# Design review: a nanobody against a Thermoactinomyces antitoxin

The target was the antitoxin of a RelE/RelB toxin-antitoxin system from Thermoactinomyces, possibly a single domain of it, and the binder was a nanobody (VHH). All structures and affinity outcomes here were computed, not measured.

Target sequence: MQALLATEVRRNWSSVFDSVVRQKPQPIRKNRDHAWLINDQQLKDVLSRYRFTLKYEVDETGAYCGYLEEIDIVCDAPNLKELKKEVACDLIEYAKEYMEDFQLYYVAPNRKKHFPYVLHVLNQNNIQEVAALLDAEMEGA

Starting nanobody: QVQLQESGGGLVQAGGSLRLSCAASGNISSNYNTGWYRQAPGKEREFVAAIFKRLGPDYADSVKGRFTISRDNAKNTVYLQMNSLKPEDTAVYYCASGRMRYWGQGTQVTVSS

Co-folded model of the target and the binder:
């Protein structure tokens, strides 16, 4: 697929945007630099496998204590439903922090790996959709 | 606004150690991520180590096991302990908060063979 020049995209923005939304992704170039335009649904399809494994246990007080395998998030809650909600909230906060300080996260080797997960979280419309990315597993199961 | 000042560089023989300091004023480093970068003459600036607000430290592969980043919240200071230094570690070392776009003068580290 041939990239459009940045000047062509600027000149024809409305038609380029409409084609990306309704049809297919579009690569763009400016000198040596390359970028892509992609619509939200196609991005969700690309990112669909970036789900989270929520490992949890119930302690002696009845508290649900959980952590994610993919990103360093640990939470406690009174039940599984609330645990998923708290984890989803923390994921959204982390994803926002990641994008606010993107250059540092993306160059650090163990944080660069978080990027597709972070982008997938940010591409969700609400906390319930983020919580739906969590596959909960009780420890010892 | 956070202001960061590097110190602790110097000349050291290969195999030696140095400890770099990144002192913060204003809103302290405990509220922000802090990274160490280095730039050797004729080379591009490269990532060395980072300590994150909510996460543990991370390191470039070339320094892993030899360098340790740490934080002293009481002194608003992030440290880079550099052990088993090699001549290829020679560079100007910079610290930066993740939100800072500008680099200071840095601190020179020179490792002689």

Residues are numbered sequentially along each chain, without an antibody numbering scheme.

The starting design sat on a largely helical patch of the target and its adjoining loops. Nanobody residues N33 in CDR1, F47 in the framework, and A50 and F52 in CDR2 gathered around target L104. Further along CDR2, L55 lay against target D72, Y94 and R111, while G56 and D58 hydrogen-bonded to the loop carrying target N110 and R111. Salt bridges joined nanobody K53 to target E97, R54 to target E93 and E97, and R99 in CDR3 to target E100.

A script chose the substitutions. Each variant was built on and compared with the reference, meaning the best design up to that point.

## CDR2 and the surroundings of target L104

A50P was expected to reduce affinity. Nanobody A50 had rested against target L104, and the proline variant could not be placed reliably on the target. Proline restricts the backbone and lacks an amide hydrogen, so it may have distorted the strand leading into CDR2.

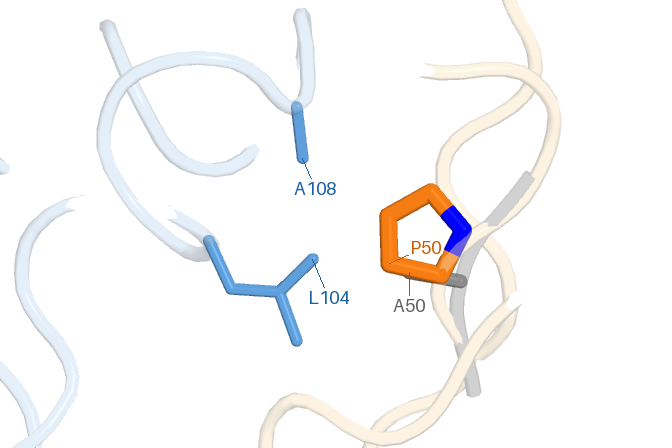
A50P is overlaid on the reference pose, with the old side chain in gray, the new one in orange, and target L104 and A108 in blue. Only one of the repeated predictions is pictured each time, with dashes for its possible hydrogen bonds; the discussion ignores those that don't recur across predictions.

D58R gave a predicted loss. The aspartate had lain against target A108 and N110, hydrogen-bonding to the N110 side chain and the backbones of N110 and R111. No dependable binding pose emerged with arginine. A short carboxylate suits backbone amide donors, whereas a long cation probably could not take over those bonds and may have been repelled by target R111.

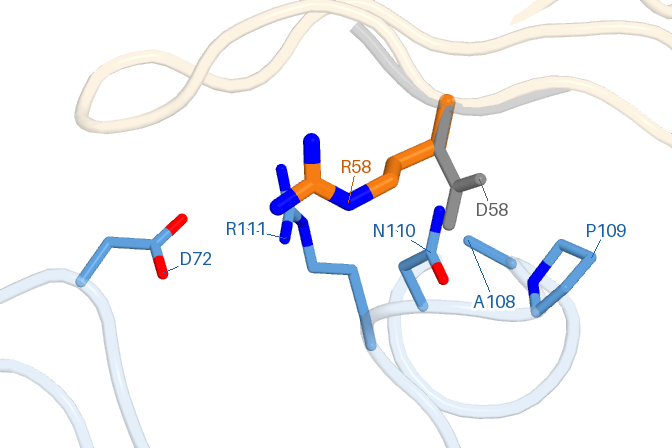
D58R is overlaid on the reference pose beside target D72 and A108 through R111.

With P57Q, predicted affinity was lower. Nanobody P57 had only grazed target R111, so direct contact did little to explain why the variant's placement became uncertain. The proline may have helped shape the loop between its hydrogen-bonding neighbours, G56 and D58.

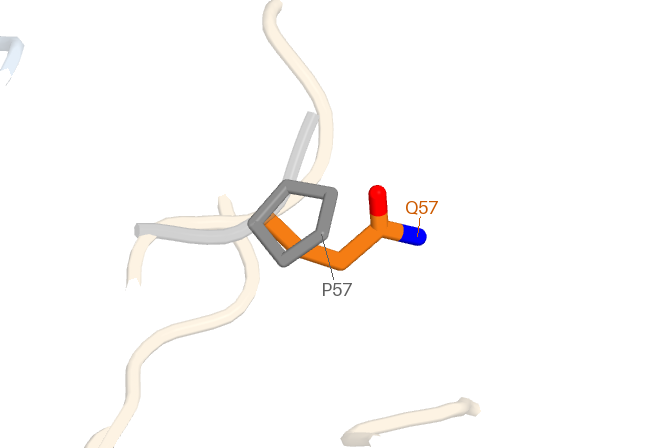
P57Q is shown close up, with no target residue near enough to be drawn.

T34K was also expected to reduce affinity. The threonine had made marginal contact with target L104, and the lysine variant found no convincing pose. A charged side chain may have been hard to accommodate near that leucine or within the nanobody's own fold.

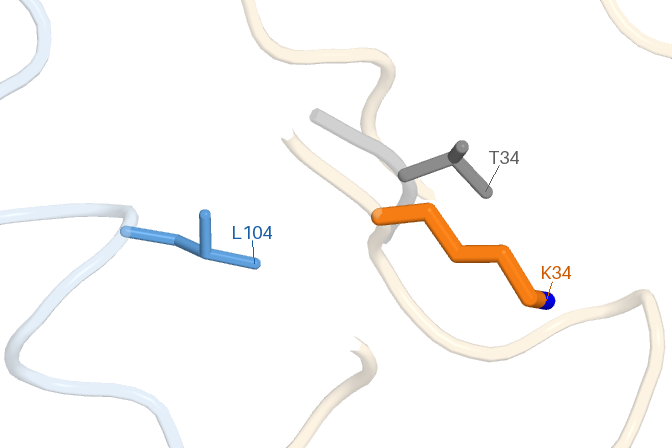
T34K is shown with target L104.

L55E/D58F brought a predicted loss, and the complex could not be modelled with confidence. Glutamate replaced a leucine that had fitted against target D72, Y94 and R111, potentially bringing like charges together at D72. Phenylalanine removed the carboxylate that had bonded to target N110 and R111. Either substitution, or both, could have been responsible.

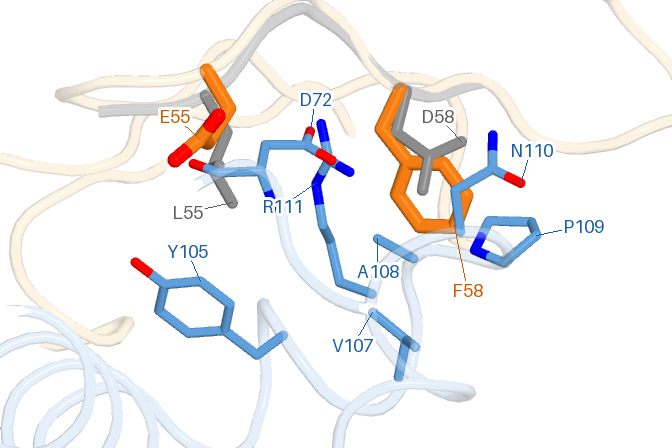
L55E/D58F is overlaid on the reference pose near target D72, Y105 and V107 through R111.

Predicted affinity was lower for A50V. Alanine's contact with target L104 gave way to an unresolved binding arrangement, even though valine is hydrophobic and suits a strand. Together with the proline result, this suggested room for little more than a methyl group. The starting design remained the reference.

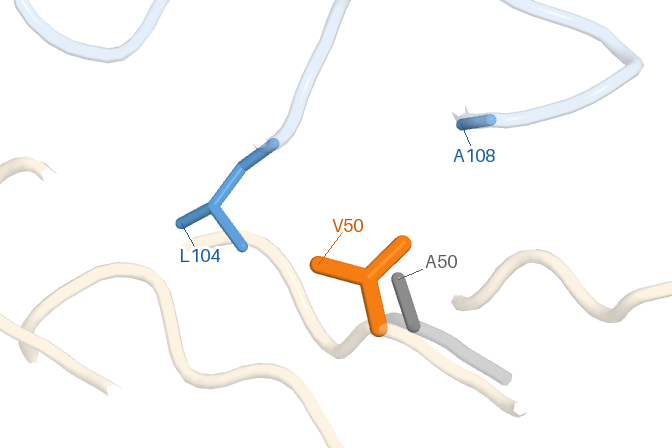
A50V is shown beside target L104 and A108.

## CDR3 and target E100 and D101

R99T produced a large predicted gain. Nanobody R99 had formed a salt bridge with target E100, whereas threonine merely brushed target D101, so the contacts alone did not explain the result. One possibility is that the ion pair repaid too little of the cost of ordering and desolvating a long arginine, and that a compact residue suited the loop better. R99T was carried forward in the new reference.

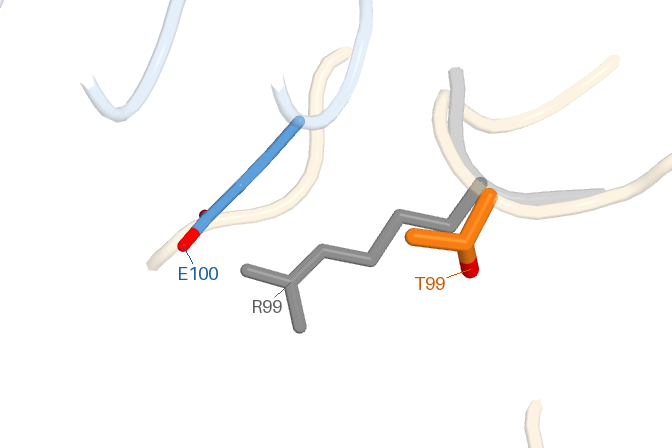
R99T is shown with target E100.

## The CDR2 turn at target R111

G56S was expected to reduce affinity sharply. Serine kept glycine's backbone hydrogen bond to target R111 and added another bond to the same residue, while nanobody D58 lost its bond to the R111 backbone. That exchange did not obviously account for so large an effect. Glycine can adopt backbone angles that other residues find costly, so strain in the turn was a plausible cause.

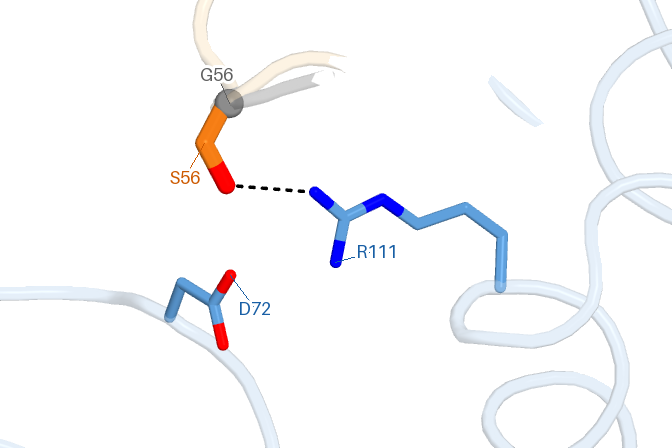
G56S is shown near target D72 and R111.

With G56F, predicted affinity was much lower. The backbone bond to target R111 survived, but nanobody N33 lost its hydrogen bond to target Y105, and L55 lost contact with target D72. Since both a small polar residue and a large aromatic one fared poorly, the position appeared to favor glycine itself.

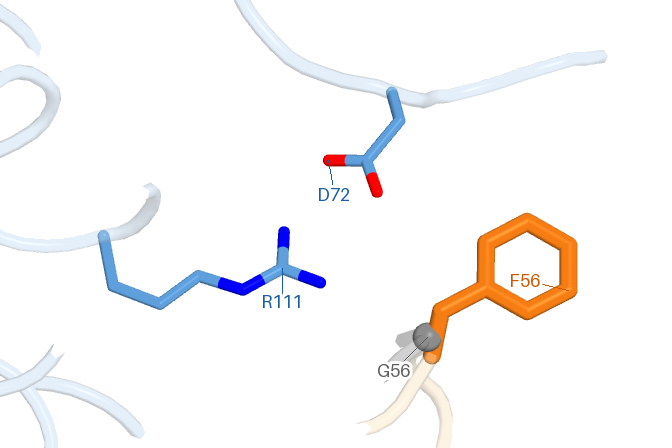
G56F is shown near target D72 and R111.

## CDR1 and CDR3 around target D101 and L104

T34M was expected to enhance affinity. Methionine, like threonine, made only glancing contact with target L104, and the neighbouring nanobody residue N33 stopped packing against that leucine. No new contact explained the gain. A flexible, uncharged side chain may have settled into the nanobody's local structure in a way that the similarly long but charged lysine could not. The reference now carried T34M/R99T.

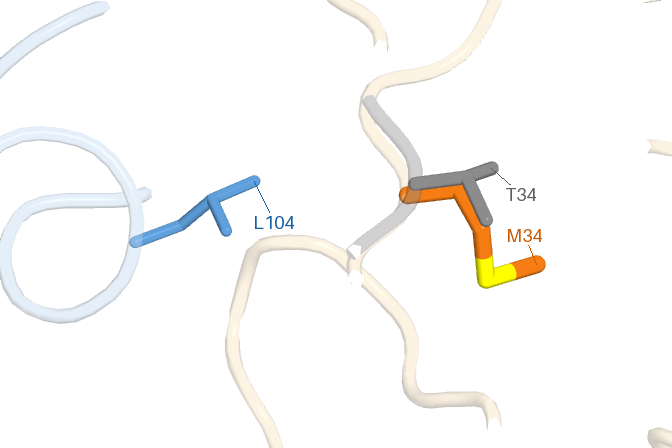
T34M is shown with target L104.

G98V led to a large predicted loss. Nanobody G98 had been just within reach of target D101 and L104, and with valine there was no reliable pose. The branched side chain may have crowded the base of CDR3 or altered its backbone path.

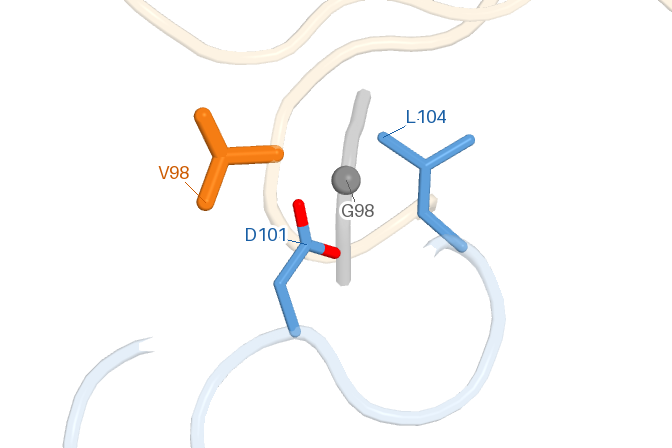
G98V is shown beside target D101 and L104.

Predicted affinity was far lower with N33G. The asparagine had hydrogen-bonded to target D101 and Y105 and also rested against D101, while the glycine variant had no well-defined placement. An amide can both donate and accept hydrogen bonds, and removing it probably cost CDR1 a polar anchor matched to these two partners.

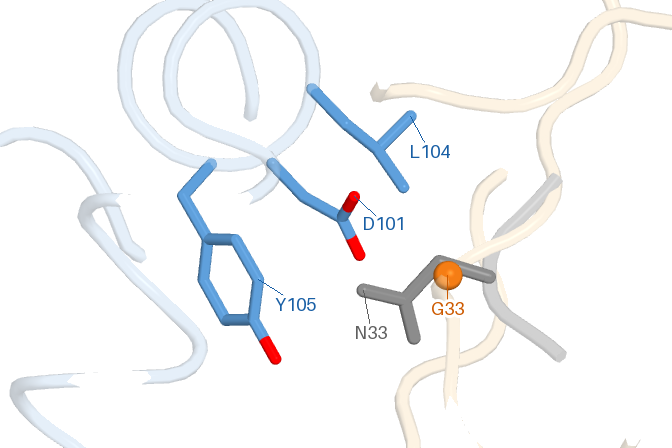
N33G is shown with target D101, L104 and Y105.

G98Y was expected to reduce affinity greatly. This variant did retain a pose, but tyrosine only skimmed target E100 and D101, where glycine had lightly touched D101 and L104. The ring added bulk without making a substantial contact, which suggested that the target offered no pocket for it.

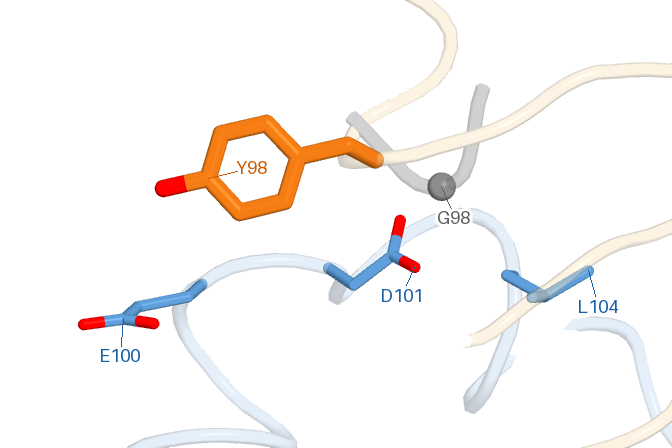
G98Y is shown with target E100, D101 and L104.

## The target surface from D101 to R111

D58F/G98H gave a large predicted loss. The substitutions removed the aspartate that hydrogen-bonded to target N110 and put a ring in place of the glycine near target D101 and L104. No trustworthy pose resulted. Other variants had pointed to sensitivity at both nanobody positions, so the loss could not be assigned to either alone.

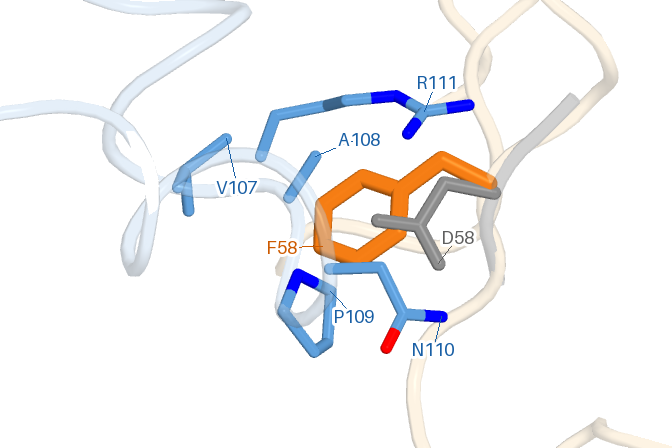
The D58F substitution is overlaid on the reference pose beside target V107 through R111.

For Y32E/M100L, predicted affinity was higher. Nanobody position 32 made no lasting target contact as either tyrosine or glutamate, and L100 lay against target Q103 as methionine had. Elsewhere, framework residues Y37 and F47 gained packing against target L104 relative to the reference, restoring in F47's case a contact seen at the start. The pair may have let the framework sit more snugly around that leucine, although neither substitution was tested separately. Both were carried forward.

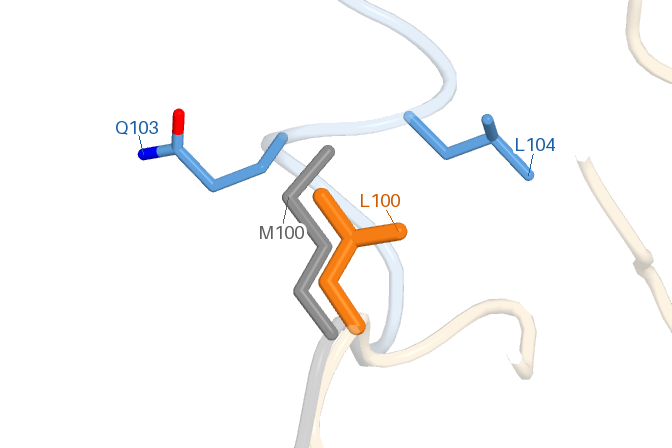
The M100L substitution is shown with target Q103 and L104.

F52Q/D58Y was expected to reduce affinity by a wide margin. Nanobody F52 had spanned target L104, Y105, A108 and R111, while D58 had touched target A108 and bonded to the side chain and backbone of N110. The variant could not be positioned with confidence. Losing the broad aromatic surface, the carboxylate or both was the likely cause, but their effects could not be separated.

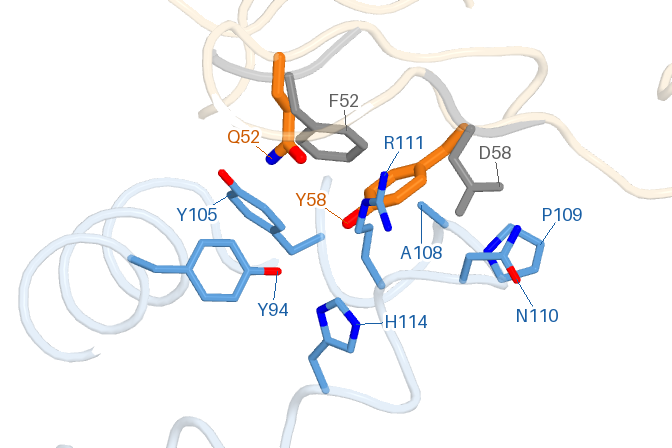
F52Q/D58Y is overlaid on the reference pose among target Y94, Y105, A108 through R111, and H114.

G98W resulted in a large predicted loss. Glycine's faint contacts with target D101 and L104 gave way to an uncertain pose. This agreed with the valine and tyrosine variants and suggested a need for little bulk or for glycine's backbone freedom. The reference was unchanged.

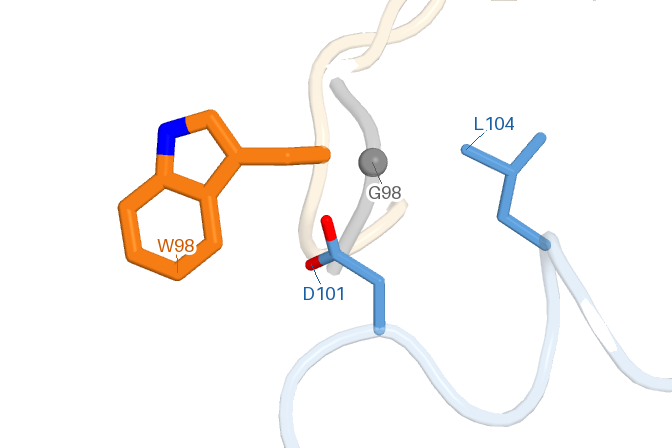
G98W is shown beside target D101 and L104.

## The whole interface

The best design overall was Y32E/T34M/R99T/M100L. Its predicted affinity was much higher than that of the starting design, and its interface was modelled with confidence.

Final nanobody: QVQLQESGGGLVQAGGSLRLSCAASGNISSNENMGWYRQAPGKEREFVAAIFKRLGPDYADSVKGRFTISRDNAKNTVYLQMNSLKPEDTAVYYCASGTLRYWGQGTQVTVSS

In this model, nanobody Y37, F47, A50 and F52 surrounded target L104. In CDR3, T99 made a backbone hydrogen bond to target D101, and L100 lay against target Q103. Nanobody R54 kept its salt bridges to target E93 and E97, while the starting K53 salt bridge and the bond from D58 to the target R111 backbone no longer appeared.

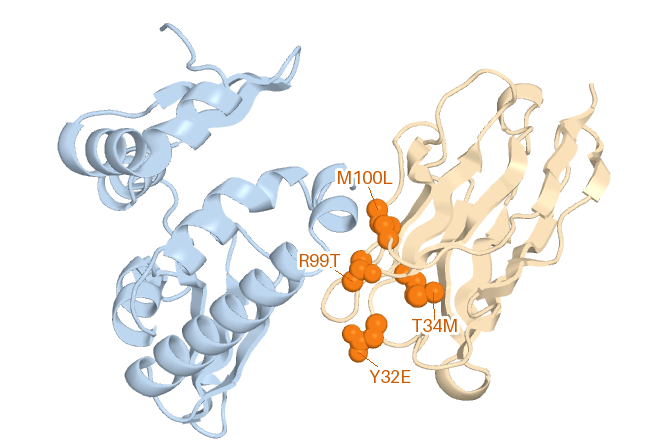
The whole final complex is shown with the target in pale blue, the nanobody in pale orange, and the Y32E/T34M/R99T/M100L side chains as orange spheres.

## What the target asks of a binder

The predictions favored a hydrophobic cradle for target L104, built from aromatic residues at nanobody positions 37, 47 and 52 and a small alanine at 50. Around it, they favored short polar side chains with matched partners: asparagine at 33 for target D101 and Y105, and aspartate at 58 for target N110. Nanobody R54 supplied a positive charge opposite target E93 and E97, and L55 covered target D72, Y94 and R111. Support for positions 37, 47 and 54 came only from modelled contacts, and positions 52 and 55 were changed only alongside 58.

The predicted gains came from nanobody positions at the margins of this core: threonine in place of arginine at 99, methionine at 34, and glutamate at 32 together with leucine at 100. The predictions argued against replacing the glycines at 56 and 98 or the proline at 57, enlarging position 50, putting lysine at 34, removing the amide at 33, or exchanging the carboxylate at 58 for a bulky side chain. They appeared to favor keeping the shape of the binding loops over holding a salt bridge to target E100 or adding a hydrogen bond to target R111.